# Fitting a minibinder to a Haloferax dUTPase

How can a pair of helices hold on to a surface made largely of loops, where acidic side chains lie among small nonpolar ones? Charged groups give up water reluctantly, while nonpolar groups need partners of matching shape. An 86-residue minibinder faces this problem on deoxyuridine 5'-triphosphate nucleotidohydrolase (dUTPase) from Haloferax.

Target sequence: MYRAGSFVAQHITPVSEDQVQPNGVDLTLDAILEQVESGRIGREGKTIGERRALDVSDPVTETYHLEPGGYVLQYAETVHIPEGHVGYIYPRSSLMRNSCMLNTAVWDAGYEGKGEGLLQVHHPIELERGARVAQIVLAEATHDDTYDGSYQGERTE

Starting binder: LTPEEKEAIELFREFKRHSRELARLGKASKAMYKYLSDKFYELADIFQEIAAKYAGDPAQKKKGMQELIAILKGYIAFQKEILARN

Predicted starting complex, target first:
């Protein structure tokens, strides 16, 4: 059972009324990064290649002007996935209507952090820091364990 | 960037931050939030106009930015007053 947006909002900080949707909560853009070093995904471990935060193109409005490419998009909100739930994040349709895609992984029960997504830009776009770019939904689900991965608590301090 | 431009940019950031906080706390109606948002972008356009128009005239650019700074401070004071209400 997918939870109502008011329930999802109890597990997200900060949140404004305009972010709360019927079935989820909109997440906002905090920063855009680009990959500057190669990473490695091995059978026994992983290395995340270094990323560099981009500067905004327009500091008055805090707007990024992005050329086509792959970027890391960091969300501004801290999300906690409560026990008995799994989280999914979908891009807002306005990104796809502007030739962009925003991909993310499954968010396991017990995760807490300011997560990230892969932003694919296929045509130049302007994105303002603080814009709503995605929506998180929570589904009730059984699970074997709670999140114990590398990113627990990321960017929460 | 000139000192006045740097100050104005920091005030724009404060204006945006306060608008988001007002919405988060339920202290801004939809109409108030839209009004403040519209003013924010109107003033951002004015910043760009001053910077472009007086690029070769530092004295006039400074004067224009000082006037803009005063306006921004007025909106921020209004936001702070609303944020302080219980």
């Amino acid at each position: 059972m997918y939870r109502a947006g008011s329930f999802v909002a109890q597990h997200i900080t900060p949140v404004s009324e305009d972010q709360v949707q019927p079935n989820g909560v909109d997440l906002t853009l905090d920063a855009i990064l680009e990959q500057v070093e190669s990473g490695r995904i091995g059978r026994e471990g992983k290395t995340i290649g270094e990323r560099r935060a981009l500067d905004v193109s327009d500091p008055v409005t805090e707007t990024y002007h992005l050329e086509p490419g792959g970027y890391v998009l960091q969300y501004a909100e801290t999300v906690h996935i409560p026990e008995g739930h799994v989280g999914y994040i979908y891009p807002r349709s306005s990104l796809m209507r502007n030739s962009c895609m925003l991909n993310t992984a499954v968010w396991d029960a017990g995760y807490e952090g300011k997560g990230e997504g892969l932003l694919q830009v296929h045509h130049p776009i302007e994105l303002e820091r603080g814009a709503r770019v995605a929506q998180i939904v929570l589904a009730e689900a059984t699970h074997d364990d709670t999140y114990d991965g590398s990113y627990q608590g990321e960017r929460t301090e | 960037l000139t000192p006045e431009e740097k100050e104005a940019i920091e005030l724009f950031r404060e204006f945006k931050r306060h608008s988001r906080e007002l919405a988060r706390l339920g202290k801004a109606s939809k109409a108030m939030y839209k009004y403040l948002s519209d003013k924010f972008y109107e003033l951002a356009d004015i910043f760009q106009e001053i910077a472009a128009k007086y690029a070769g005239d530092p004295a006039q650019k400074k004067k224009g930015m000082q006037e803009l700074i005063a306006i921004l401070k007025g909106y921020i004071a209004f936001q702070k007053e609303i944020l302080a209400r219980n």

Every structure and binding effect described here is computed, not measured. Each trial makes replacements in the baseline, the best binder so far, and is compared with it.

## 1. Positions 40 and 48

On the binder's second helix, F40 rests against target T61, and Q48 grazes target D58 and V60. How do F to Y at position 40 and Q to V at position 48 together alter recognition?

Predicted recognition worsens greatly, and the variant has no reliable placement on the target. The added hydroxyl or the branched valine may fit poorly, but the trial cannot separate them.

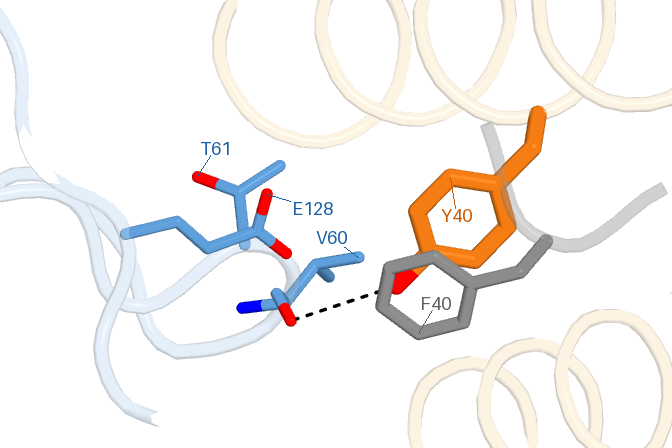
F to Y at position 40 beside target V60, T61 and E128, with the old side chain gray, the new one orange and target residues blue. Each close-up shows one of several predicted models, with close polar atoms joined by dashes; the text goes by what most predictions agree on, which may be fewer bonds.

## 2. Positions 9 and 47

Binder I9, on the first helix, touches target P59, while F47, on the second, covers target V60. Is pairing I to Q at position 9 with F to V at position 47 beneficial, detrimental or neutral?

It is predicted to be strongly detrimental, and no trustworthy complex emerges. Both replacements remove nonpolar surface facing the same loop, which may explain the loss.

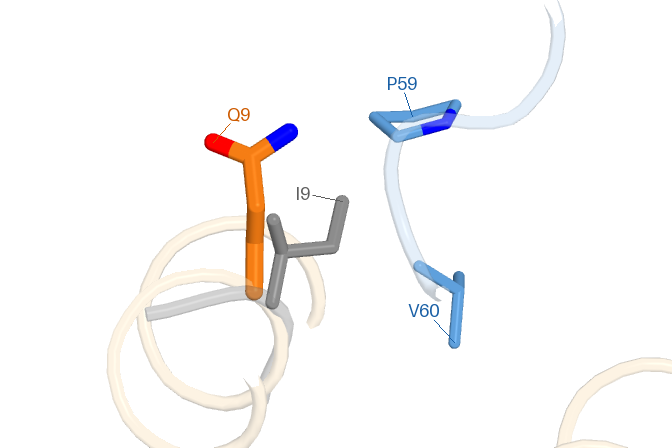
I to Q at position 9 near target P59 and V60, with the variant laid onto the baseline's pose.

## 3. Position 44

Binder A44, on the second helix, just brushes target V60 and T61. With A to L at position 44, does the variant bind less or more avidly?

Far less avidly, by prediction. Its position on the target is uncertain, but leucine probably needs more room than this spot offers.

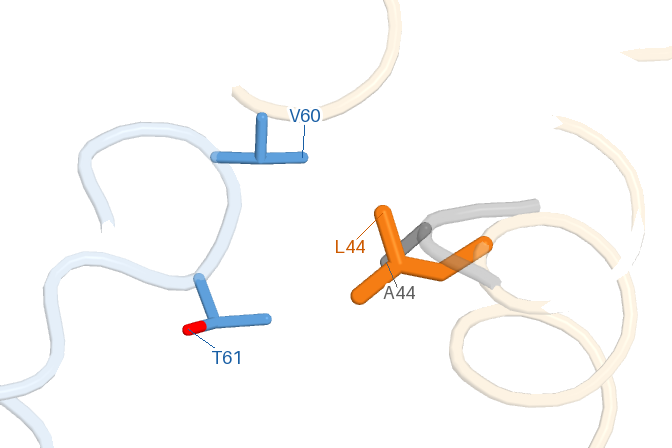
A to L at position 44, with target V60 and T61.

## 4. Position 16

From the binder's first helix, K16 forms salt bridges with target E62 and E128 and hydrogen bonds to the backbone of target T61 and R129. Could K to W at position 16 weaken the interaction?

Yes, it is expected to weaken it severely, and the model finds no convincing fit. Bulky, neutral tryptophan presumably cannot replace an ammonium group that serves carboxylates and backbone oxygens at once.

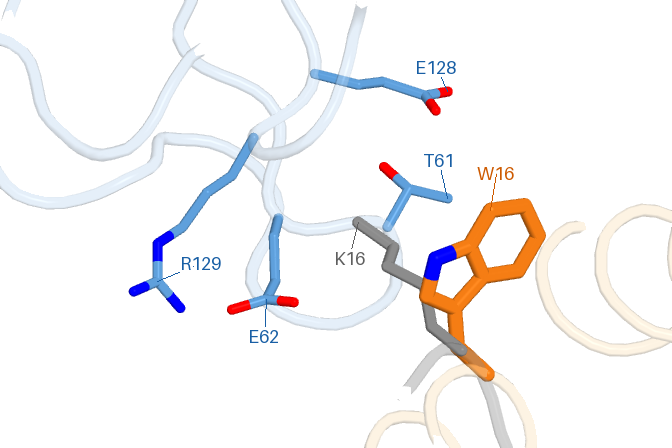
K to W at position 16, with target T61, E62, E128 and R129.

## 5. Position 13

Binder R13, also on the first helix, lies against target E62. What happens to binding with R to M at position 13?

Predicted binding falls sharply, with no dependable bound arrangement. Nonpolar methionine may be a poor neighbour for a carboxylate. The starting binder remains the baseline.

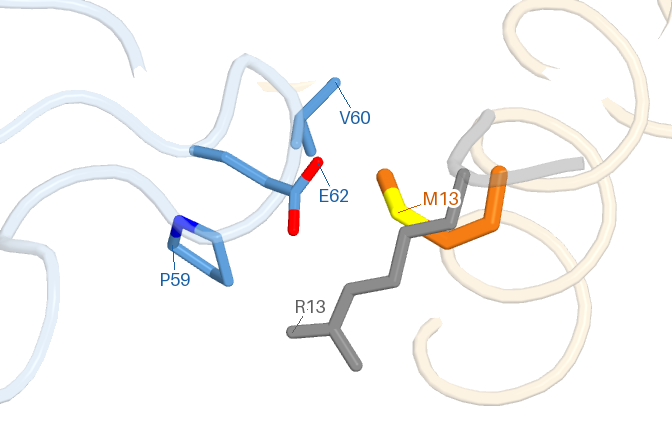
R to M at position 13, with target P59, V60 and E62.

## 6. Position 33

Binder Y33, on the second helix, makes no lasting contact with the target. How does Y to R at position 33 alter recognition?

Predicted recognition improves, and the replacement joins the baseline. R33 forms a salt bridge with target E17, and binder R20 gains a hydrogen bond to target T28. A long, positive side chain plausibly extends the interface to this acidic target helix.

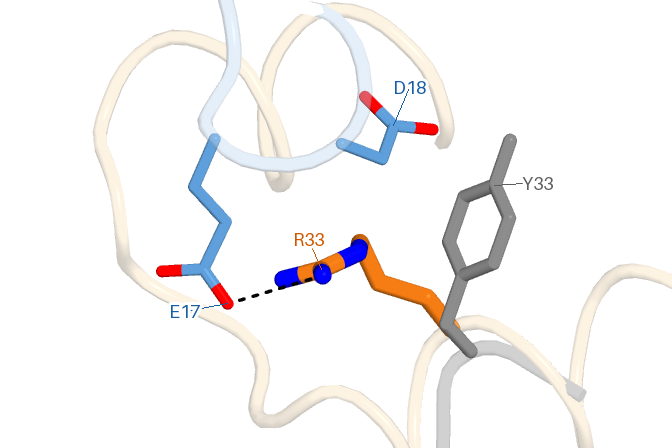
Y to R at position 33, with target E17 and D18.

## 7. Position 40

Binder F40 sits against target T61. Which label fits F to L at position 40: beneficial, detrimental or neutral?

Detrimental, by a large predicted margin. L40 keeps no stable contact, and binder R33 loses its salt bridge to target E17. Leucine seems to lack the ring's reach and flat face.

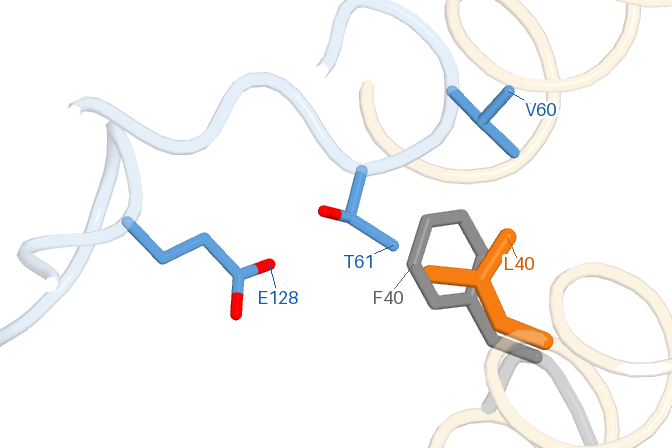
F to L at position 40, with target V60, T61 and E128.

## 8. Position 48

Binder Q48 only skims target D58 and V60. Does Q to H at position 48 give a less or more avid binder?

A more avid one, as modelled, and H48 is carried forward. It hydrogen bonds to target D58 and leans on target V60, suggesting that a compact polar ring suits both neighbours. The gain comes even though the salt bridge from binder R33 to target E17 drops out.

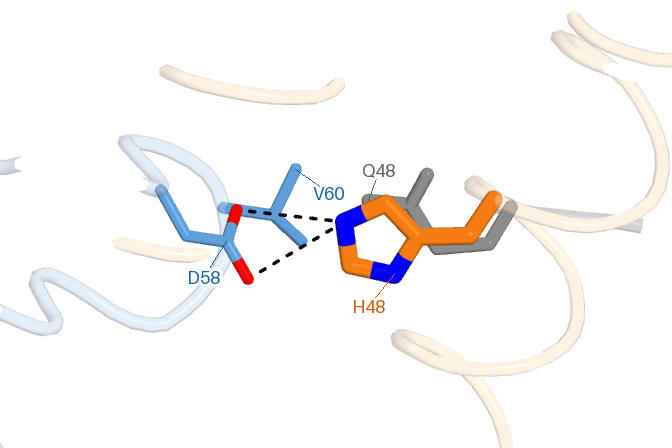
Q to H at position 48, with target D58 and V60.

## 9. Position 47

Binder F47 covers target V60. Could F to L at position 47 weaken the interaction?

Yes, the prediction is weaker binding. L47 still meets target V60, so the contacts alone do not explain the drop. A broad aromatic ring may shield the valine better.

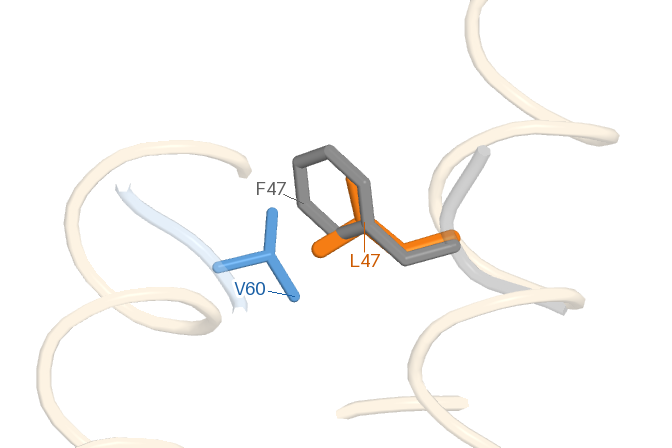
F to L at position 47, with target V60.

## 10. Positions 20 and 40

Binder R20, on the first helix, hydrogen bonds to target T28, and binder F40 touches target T61. What happens with R to L at position 20 and F to S at position 40?

Computed binding decreases greatly. Neither new residue holds a contact, and binder Y41 no longer rests on target T61. Given trial 7, losing the ring could be enough, although neither replacement is isolated here.

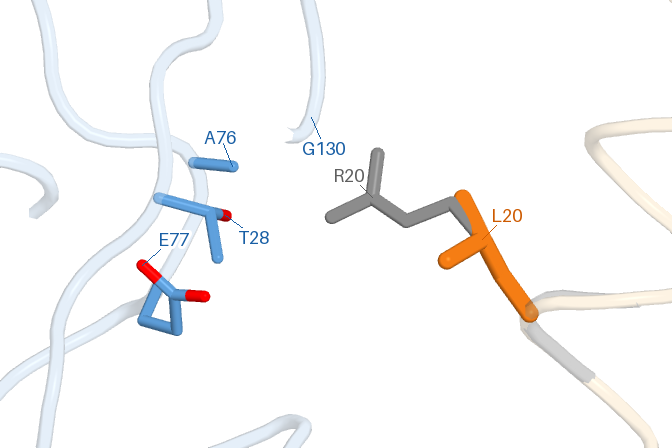
R to L at position 20, with target T28, A76, E77 and G130.

## 11. Position 12

Binder F12 presses on target V60 from the first helix. How does F to L at position 12 alter recognition?

Modelled recognition worsens. L12 scarcely reaches target V60, and binder Y41 slips off target T61. Elsewhere, binder I9 meets target V60, binder R13 hydrogen bonds to the backbone of target P59, and binder R33 regains its salt bridge to target E17. These gains apparently cannot make up for the looser packing.

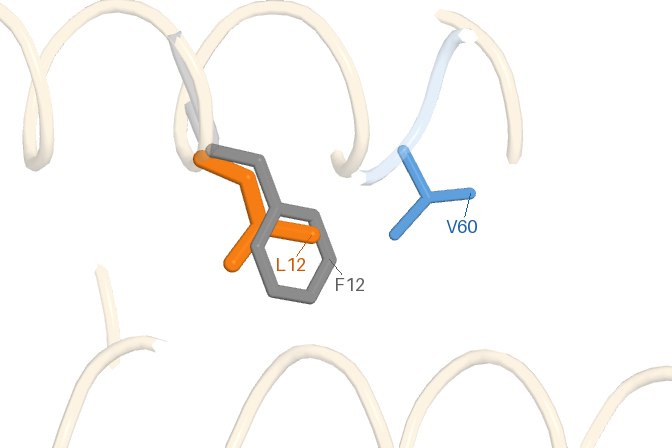
F to L at position 12, with target V60.

## 12. Position 13

Binder R13 lies against target E62. Is R to N at position 13 beneficial, detrimental or neutral?

It is predicted to be about neutral, so the baseline keeps R13. N13 also touches target E62. Set beside methionine's result, this suggests that polarity matters more than charge here, though trial 5 uses an earlier baseline.

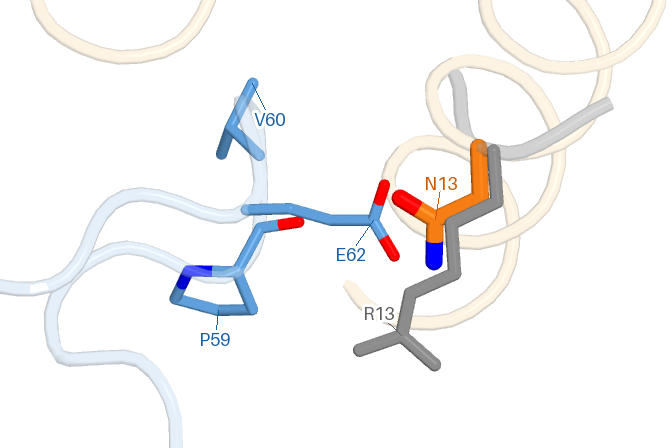
R to N at position 13, with target P59, V60 and E62.

## 13. Positions 20 and 47

Binder R20 hydrogen bonds to target T28, and binder F47 covers target V60. With R to A at position 20 and F to L at position 47, is binding less or more avid?

Less avid, the calculation predicts. A20 has no persistent partner, while L47 stays against target V60. The outcome resembles that of L47 alone, so the bond to target T28 may contribute little.

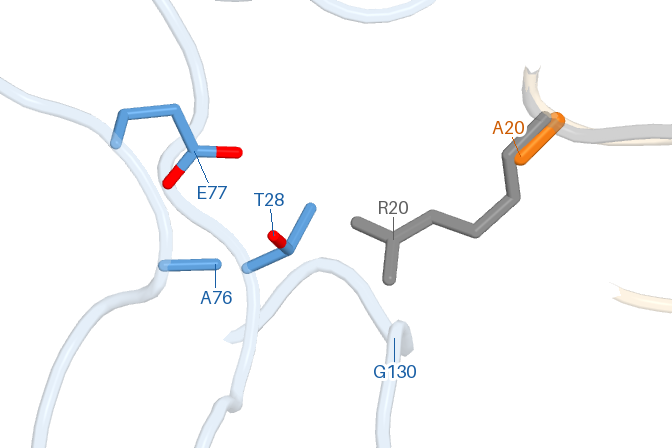
R to A at position 20, with target T28, A76, E77 and G130.

## 14. Positions 48 and 51

Binder H48 hydrogen bonds to target D58 and touches target V60, whereas binder A51, a turn further along, has no regular contact. Could H to R at position 48 with A to K at position 51 weaken the interaction?

Yes, and the predicted loss is large. R48 forms a salt bridge with target D58 but leaves target V60, and K51 finds no steady partner. The ion pair may not repay the lost packing, though K51 could share the blame.

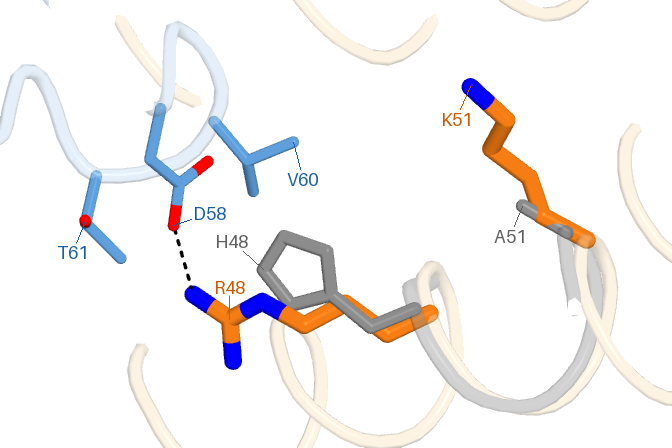
H to R at position 48 and A to K at position 51, with target D58, V60 and T61.

## 15. Positions 24 and 47

Binder R24, on the first helix, rests on target P14, and binder F47 on target V60. What happens with R to I at position 24 and F to Y at position 47?

Predicted binding increases, and both replacements are kept. I24 and Y47 retain those partners, while binder R20 trades target T28 for hydrogen bonds to target S16 and Q19 and a salt bridge with target E77. Isoleucine plausibly suits proline's nonpolar ring, and tyrosine preserves an aromatic face, but neither can be credited alone.

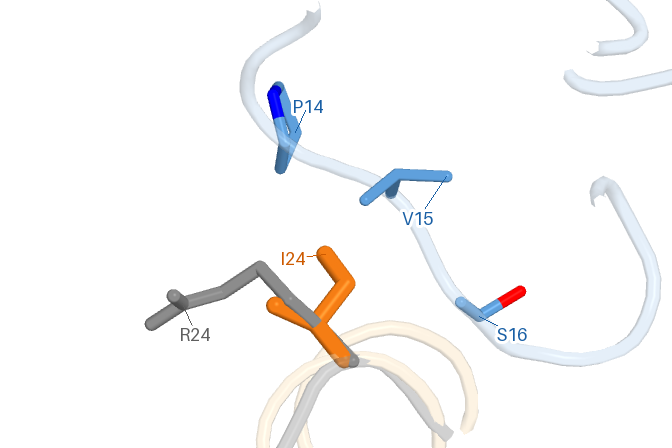
R to I at position 24, with target P14, V15 and S16.

## What this target wants from a binder

The best design comes from trial 15. It differs from the start by I24, R33, Y47 and H48, and is predicted to bind far better.

Final binder: LTPEEKEAIELFREFKRHSRELAILGKASKAMRKYLSDKFYELADIYHEIAAKYAGDPAQKKKGMQELIAILKGYIAFQKEILARN

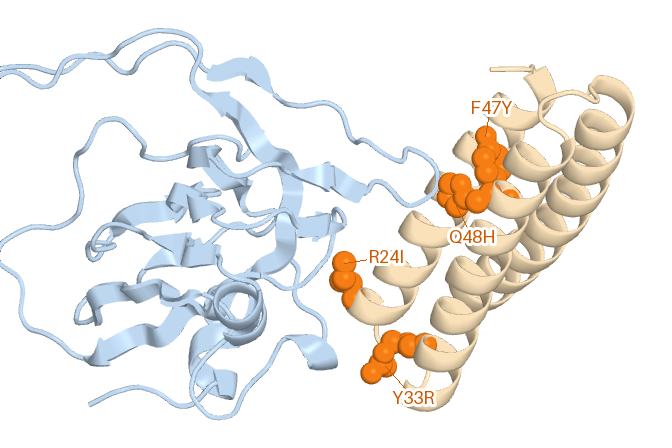
The whole final complex, with the target pale blue, the binder pale orange and side chains that differ from the start as orange spheres.

The predictions favor an interface centred on the target loop from D58 to E62. Aromatic rings at binder positions 12 and 47 cover target V60, and phenylalanine at 40 meets target T61. Leucine does worse at all three, especially 40. Lysine at 16 ties this loop to target E128 and R129, while histidine at 48 offers both a hydrogen bond and packing. Binder I9 on target P59, and binder Y41 on target T61 and E128, complete the patch, though neither is tested alone.

Around this core, the predictions favor arginine at binder position 33, which forms salt bridges with target E17 and D18 in the final model. Binder R20 and I24 also reach that side of the site, with less certain individual contributions.

They argue against shrinking the aromatic residues, enlarging binder A44 to leucine, putting a bulky neutral group at 16, or placing a nonpolar one at 13. An added salt bridge does not ensure better predicted binding when packing on the central loop is lost.